The target is a rhodanese-like domain-containing protein from Bdellovibrionota.

Target sequence: MSNTMMTLKEFHDSHLKLGKNDVILDVRNPGEYQEAHIANALNIPVTEVGSHADELKKYDHVYIHCKRGGRAKTAFDILSGAGLNNLVCVHDAGMDVWIESGYQVVRG

Starting nanobody, numbered sequentially along the chain: EVQLVESGGGLVQTGDSLRLSCAASGSISSLNVMAWFRQAPGKQRELVARVHHGGHTYYADFAKVRFTISRDTAKQTVYLQMSSLRPEDTAVYYCAVHSLSGYYWGQGTQVTVSS

This is the structural model for those sequences.
Amino acid sequence: MSNTMMTLKEFHDSHLKLGKNDVILDVRNPGEYQEAHIANALNIPVTEVGSHADELKKYDHVYIHCKRGGRAKTAFDILSGAGLNNLVCVHDAGMDVWIESGYQVVRG
Amino acid sequence: EVQLVESGGGLVQTGDSLRLSCAASGSISSLNVMAWFRQAPGKQRELVARVHHGGHTYYADFAKVRFTISRDTAKQTVYLQMSSLRPEDTAVYYCAVHSLSGYYWGQGTQVTVSS
Repeated sequence: MSNTMMTLKEFHDSHLKLGKNDVILDVRNPGEYQEAHIANALNIPVTEVGSHADELKKYDHVYIHCKRGGRAKTAFDILSGAGLNNLVCVHDAGMDVWIESGYQVVRG
Repeated sequence: EVQLVESGGGLVQTGDSLRLSCAASGSISSLNVMAWFRQAPGKQRELVARVHHGGHTYYADFAKVRFTISRDTAKQTVYLQMSSLRPEDTAVYYCAVHSLSGYYWGQGTQVTVSS
């Protein structure tokens, strides 16, 4: 098993078919998440993500995204360095493009 | 069709405790987040707490010490234990569930805390 990268478009096209042990990980700050986020996304800010490595290791796949890709890449590096091998980094874009594209969001 | 039914609200005194419950009927994806929101008169609806299907919780600052969210996945039920209630906690409390299959709100339950 190895960590991988994917585009936002690839993620959007597949995210409704995620398995029961997958997680969508939003590494933005809580205010950004509360304004608009992907349904069922788990919010753990990038500055805290390392302390949740043991929890995140238990999922089959962890799909990491943020606002534009930068924080997602940082979280990917942190968690990969902590030994996780179940990571999928949404690297080329994030919630700005998700919202601009008219994709569904929730608040809270 | 998913329906959310809240219960447990009422009129209480400052310092009292209440436990709110919200049961979801119908089929929802197991990949969900259950949450409580509240709306006081003249204010915007605000998050109180949420719990991810993996167990991870989040609390608004005002709720961190006094309120506890929990869930019973088998019953599709979310709870909010409120303690040390204050008049500023007076609001309609709404249950919400969001998942990849949909985003659902309850009708709300009134909590009134008298001084």

Every structure and binding outcome here is a computational prediction, not a measurement.

## Variant 1: Y103F

The binder's Y103, in CDR3, rests against target V106 and hydrogen-bonds to the backbone of R107. If Y103F is introduced, the predicted verdict for binding is a large impairment. The nanobody can no longer be placed reliably on the target. Phenylalanine lacks only the hydroxyl, so a polar tip that can reach the target backbone probably matters here.

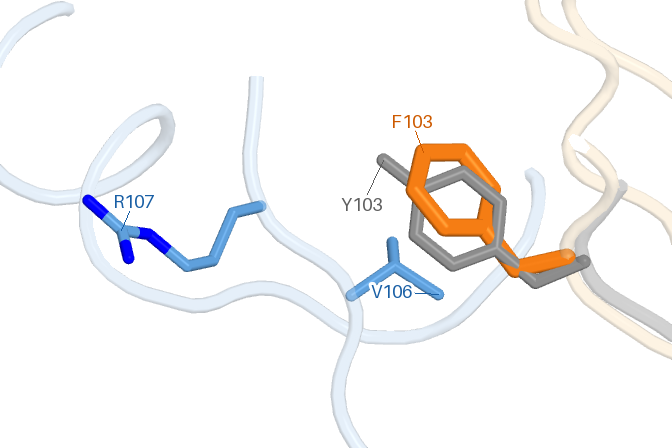
Y103F laid onto the reference pose beside target V106 and R107, with the old side chain gray, the new one orange and target residues blue. Each close-up shows one of several predicted models, with close polar atoms joined by dashes; the discussion ignores those that don't recur across predictions.

## Variant 2: L31V

In CDR1, the binder's L31 leans on target K20. L31V is flagged as probably far looser than the reference, and no dependable binding mode emerges. Valine branches right next to the backbone, which may suit this loop poorly, though the contacts alone do not explain so large an effect.

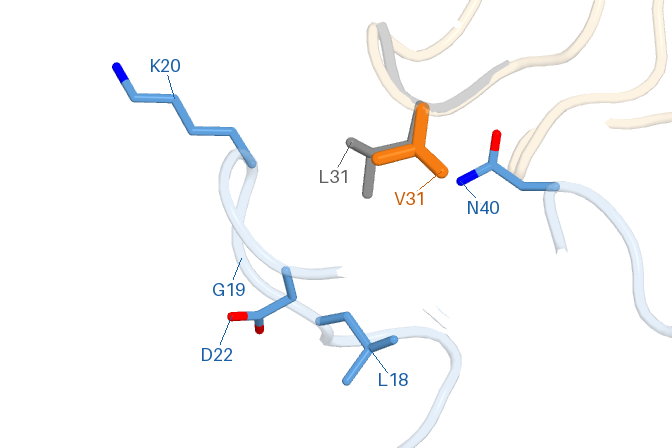
L31V laid onto the reference pose near target L18, G19 and K20.

## Variant 3: H53G

The binder's H53, in CDR2, only grazes target K20, D22 and N40. Modeled here is H53G, and it appears to impair binding severely, leaving the complex uncertain. Glycine removes a polar ring and makes the backbone more flexible, so histidine may support the loop more than its light contacts suggest.

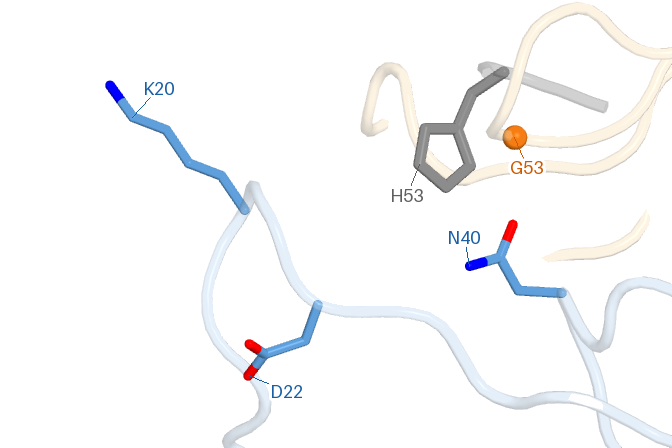
H53G laid onto the reference pose near target K20, D22 and N40.

## Variant 4: R50F + Y103M

The binder's R50, in CDR2, lies against target Y33 and hydrogen-bonds to the backbone of G108, while its Y103 bonds to neighboring R107. R50F + Y103M is predicted to yield a far looser binder, with no trustworthy pose. Neither new side chain can donate a hydrogen bond to the target's tail, a plausible cause, but their effects cannot be separated.

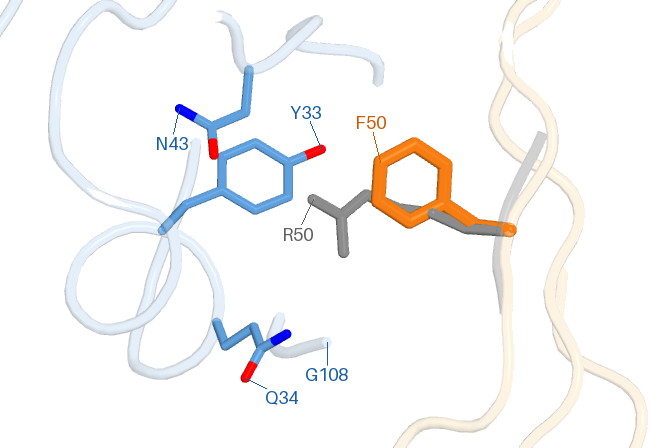
R50F laid onto the reference pose near target Y33 and G108.

## Variant 5: Y58Q + H98D

The binder's Y58, at the end of CDR2, touches target P30. Its H98, in CDR3, contacts target V106 and hydrogen-bonds to the backbone of N40. With Y58Q + H98D, the predicted verdict is an improvement, and this variant becomes the reference.

Q58 trades the P30 contact for a hydrogen bond to target N43, and D98 keeps the same partners as histidine. The binder's framework residue L47 loses touch with target G108. Smaller polar side chains may fit these spots more comfortably, but neither change can be credited alone.

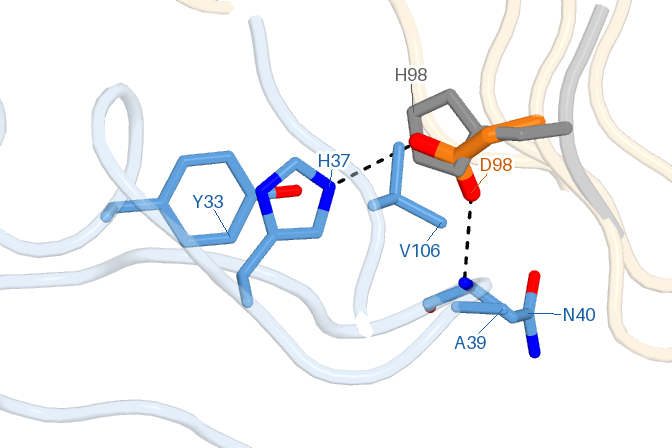
H98D with target A39, N40 and V106.

## Variant 6: G54Y

The binder's G54, in CDR2, just brushes target Y59. G54Y comes out as probably far looser than the reference, and the model settles on no convincing arrangement. A large ring may crowd this edge of the interface, or the turn may need a backbone shape that glycine adopts most easily.

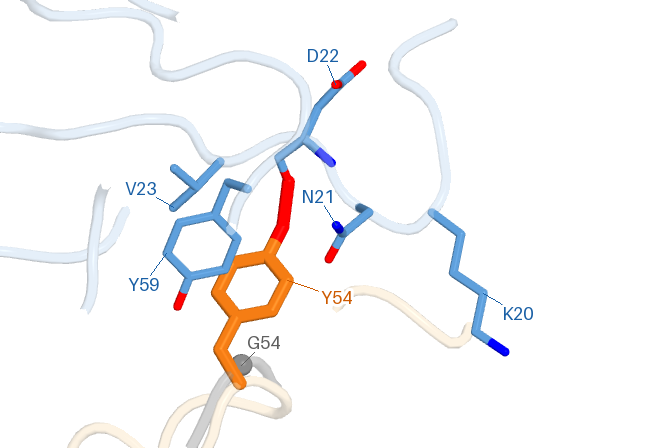
G54Y near target K20, N21, V23 and Y59.

## Variant 7: V33T

In CDR1, the binder's V33 sits against target N40. When V33T is modeled, it appears to enhance binding, so it joins Y58Q + H98D in the reference. T33 now hydrogen-bonds to N40 through its own backbone. Threonine keeps valine's compact shape but replaces a methyl with a hydroxyl, likely a better neighbor for the asparagine's amide.

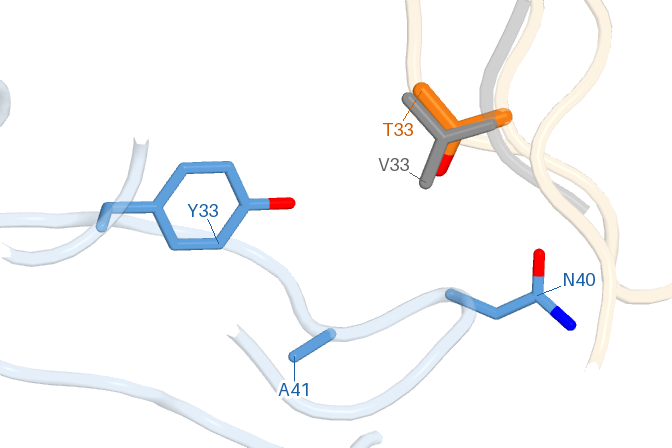
V33T with target Y33, N40 and A41.

## Variant 8: R50L

The binder's R50 touches target Y33 and hydrogen-bonds to the backbone of G108. R50L, applied on its own, is expected to yield a much looser binder, and its placement becomes unreliable. Leucine has neither arginine's reach nor its hydrogen-bond donors, which suggests that the polar link to the end of the target chain is important.

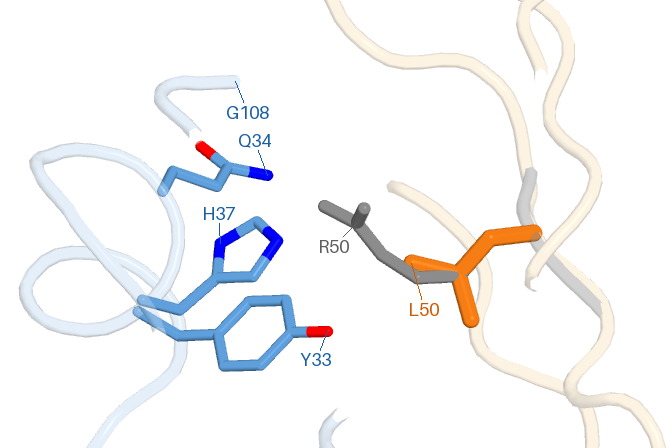
R50L laid onto the reference pose near target Y33, H37 and G108.

## Variant 9: T33K

The binder's T33 makes a backbone hydrogen bond to target N40. If T33K is introduced, the predicted result is a large impairment, with no credible complex. Lysine could in principle keep a backbone bond, so the likelier problem is fitting a long, charged side chain where compact ones have served.

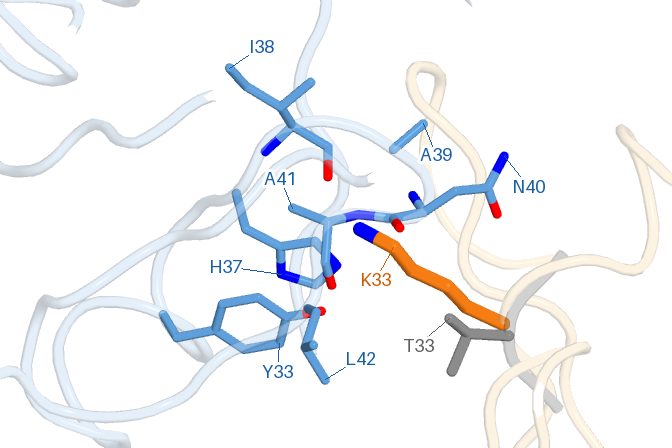
T33K laid onto the reference pose near target H37, A39, N40 and L42.

## Variant 10: Y103R

In the current reference, the binder's Y103 lies along target V106, R107 and G108. Y103R is flagged as probably tighter, and it is carried forward.

R103 keeps the V106 contact and hydrogen-bonds to the backbone of R107. Arginine offers a nonpolar stem and a hydrogen-bonding tip, as tyrosine does, and its flexibility may help it use both at once.

The wider interface shifts too. The binder's L31 reaches target L18, its T33 adds a side-chain hydrogen bond to N40, and its H52 meets V23. Meanwhile, binder R50 leaves target Y33, binder H56 leaves the target's own H52, and binder Q58 loses its bond to N43. Some of the gain may come from this resettling.

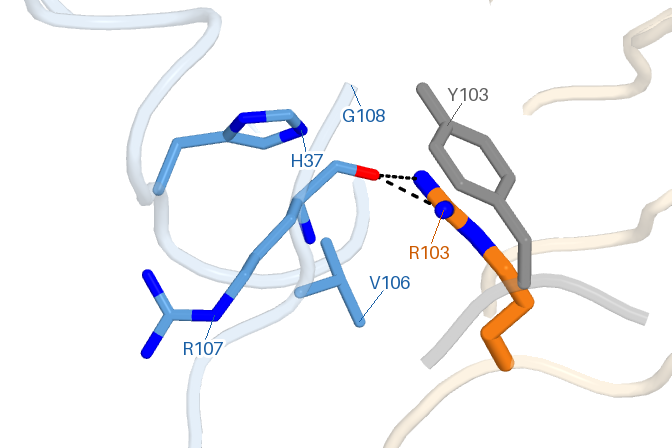
Y103R with target V106, R107 and G108.

## Variant 11: T33R + R103W

The binder's T33 bonds to target N40 through both backbone and side chain, and its R103 holds V106 and the R107 backbone. T33R + R103W appears in the model to impair binding severely, and no clear pose remains. Arginine may overfill position 33, as suspected for lysine, while rigid tryptophan may miss the R107 backbone. Either could be responsible.

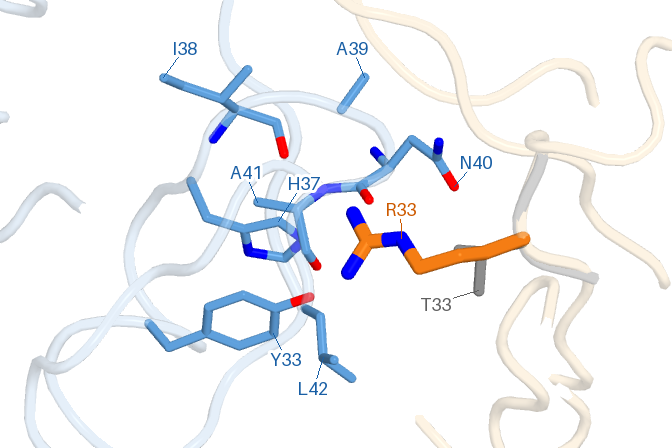
T33R laid onto the reference pose near target H37, A39, N40 and L42.

## Variant 12: T33P

This change again replaces the binder's T33, the hydrogen-bond partner of target N40. T33P is predicted to yield a far looser binder.

P33 still touches N40 but no longer bonds to it. The binder's H52 loses target V23 and its bond to the N40 backbone, and its L31 loses L18, although its H53 picks up Y59. Proline has neither a backbone NH nor a hydroxyl, so small size alone does not seem sufficient here.

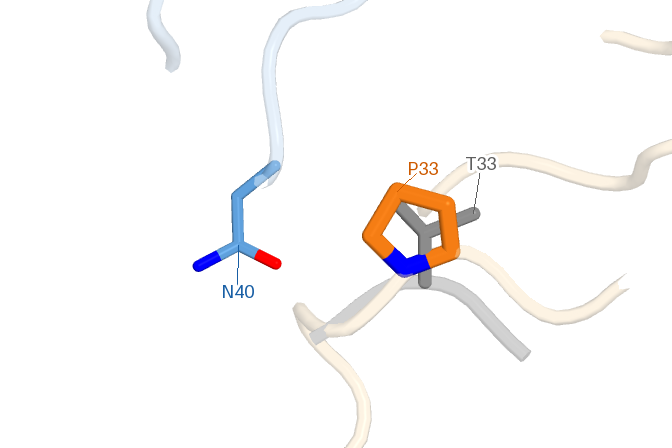
T33P with target N40.

## Variant 13: G54F

The binder's G54 makes only faint contact with target Y59. With G54F, the predicted verdict is impairment.

F54 settles against target N21 and Y59, but its neighbors pay for it. The binder's H52 loses V23 and its bond to the N40 backbone, and its H53 loses a bond to the D22 backbone. The ring probably displaces CDR2, giving up more than it adds.

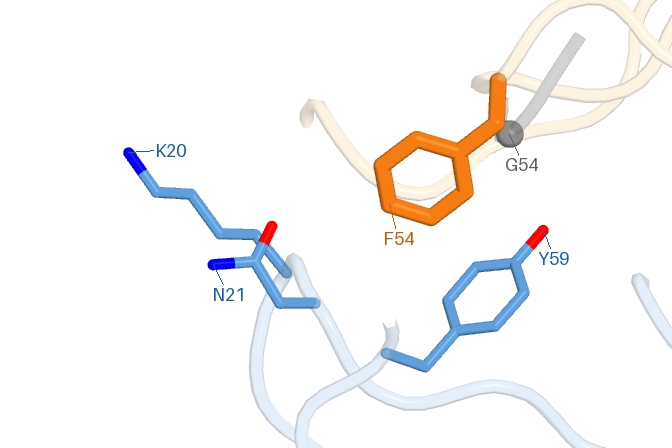
G54F with target K20, N21 and Y59.

## Variant 14: N32V + H53R

The binder's N32, in CDR1, now only skims target N40, while its H53 hydrogen-bonds to the backbone of D22. N32V + H53R is flagged as probably far looser than the reference.

V32 sits against target N40, and R53 bonds to the backbone of K20 instead of D22. The binder's L31 loses K20, and its H52 loses both V23 and the N40 bond. The longer arginine may shift the loop, though valine could contribute as well.

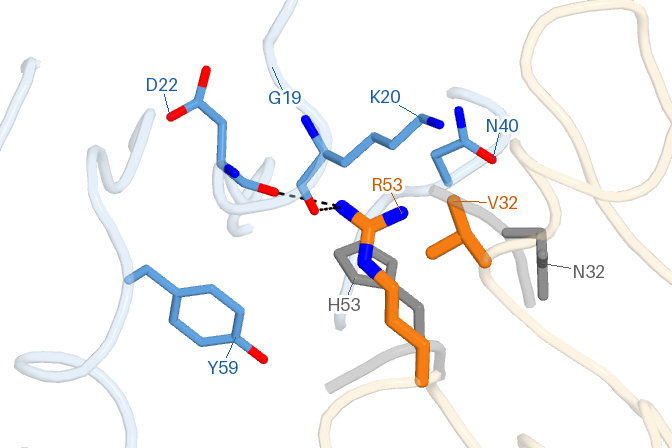
N32V + H53R with target K20, D22 and N40.

## Variant 15: R50H + L100P

The binder's R50 bonds to the backbone of target G108, and its L100, in CDR3, nestles against L16 and L18. Modeled together, R50H + L100P appears to weaken binding greatly.

H50 touches target Y33 but makes no bond to G108, and P100 keeps only L16. Binder L47 regains target G108, while binder H52 loses V23 and binder H53 loses its D22 bond. Histidine may be too short and proline may cover the leucines poorly, but their shares of the loss are unknown.

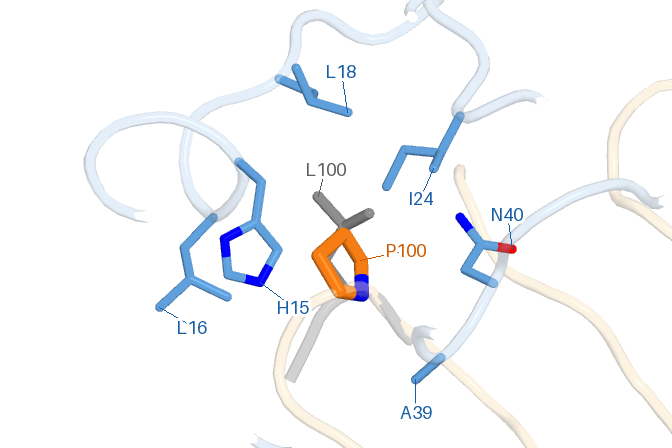
L100P with target H15, L16 and L18.

## Variant 16: L31D

The binder's L31 lies across the target loop formed by L18, G19 and K20. L31D yields a binder predicted to be about equivalent to the reference, and it is not kept.

D31 still touches target K20 and makes a backbone hydrogen bond to N40. The binder's H52 bonds to target Y59 instead of N40, its H53 loses the D22 bond, and its D98 gains contact with N40. These trades seem to cancel. Since aspartate is tolerated and valine was not, shape may matter more here than hydrophobicity.

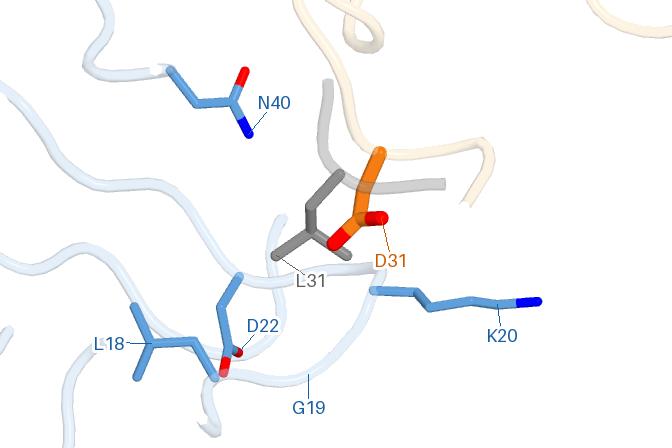
L31D with target L18, K20 and N40.

## Variant 17: G102E

The binder's G102, in CDR3, sits at the fringe of target A39, Q104 and V106. If G102E is introduced, binding is expected to be impaired. E102 only grazes A39 and V106, so the contacts say little about why. An unpartnered charge or lost loop flexibility could be the cost.

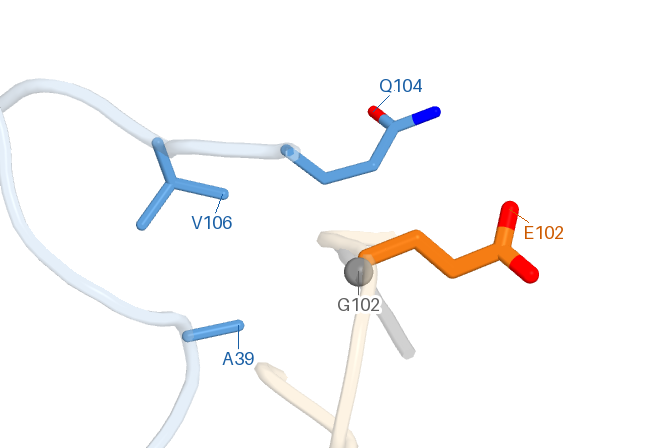
G102E with target A39, Q104 and V106.

## Variant 18: S99N

The binder's S99, also in CDR3, lightly touches target A39 and N40. S99N is flagged as probably indistinguishable from the reference, which stays as it is. N99 makes the same marginal contacts, suggesting that this side chain contributes little to the interface.

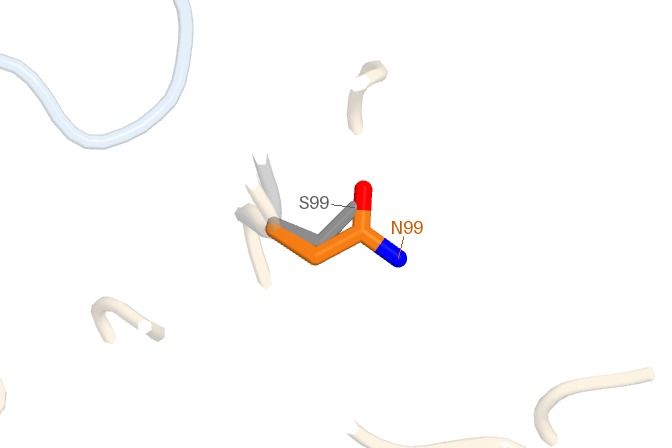
S99N, with no target residue close enough to be drawn.

## Variant 19: G54L

The binder's G54 has only its slight contact with target Y59. The change modeled is G54L, and it appears to impair binding.

L54 contacts target V23 and Y59, while the binder's H52 loses V23, its H53 loses the D22 bond, and its H56 loses I44. As with phenylalanine, added bulk seems to win local contact at the expense of the rest of CDR2.

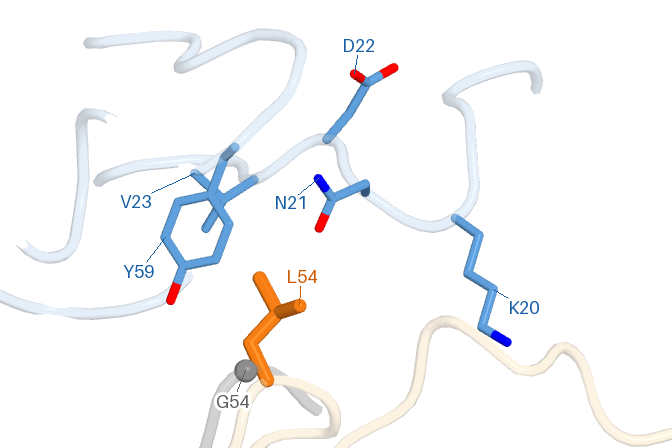
G54L with target D22, V23 and Y59.

## What this target wants

The best design is variant 10, which carries V33T + Y58Q + H98D + Y103R. It is predicted to bind far better than the starting nanobody, with a confidently modeled interface.

Final sequence: EVQLVESGGGLVQTGDSLRLSCAASGSISSLNTMAWFRQAPGKQRELVARVHHGGHTQYADFAKVRFTISRDTAKQTVYLQMSSLRPEDTAVYYCAVDSLSGRYWGQGTQVTVSS

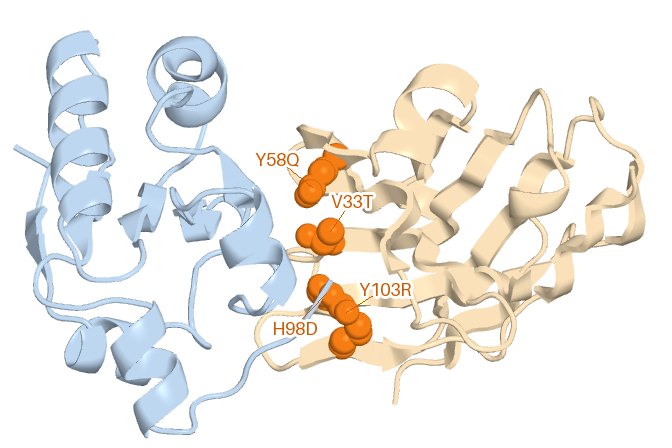
The whole final complex, with the target pale blue, the binder pale orange and side chains that differ from the start as orange spheres.

The predictions favor hydrogen bonds to exposed target backbone. At the target's tail, binder R50 reaches G108 and binder R103 reaches R107, so both positions seem to need long side chains with a donor at the tip. Around target N40, the preference is for a compact, polar threonine at binder position 33. In CDR2, histidines at 52 and 53 bond to the target backbone at N40 and D22.

Packing completes the modeled interface. Binder L100 covers target L16 and L18, binder H52 and H56 cover V23, L42 and I44, and framework F37 meets G108. Binder position 31 accepts leucine or aspartate beside target K20, and position 99 accepts serine or asparagine. Q58 and D98 are supported only as a pair.

The predictions argue against purely nonpolar side chains at binder positions 50 and 103, long side chains or proline at 33, valine at 31 and glycine at 53. They also favor keeping the glycines at 54 and 102. At 54 especially, the extra contact offered by a bulky residue does not appear to repay what its neighbors lose.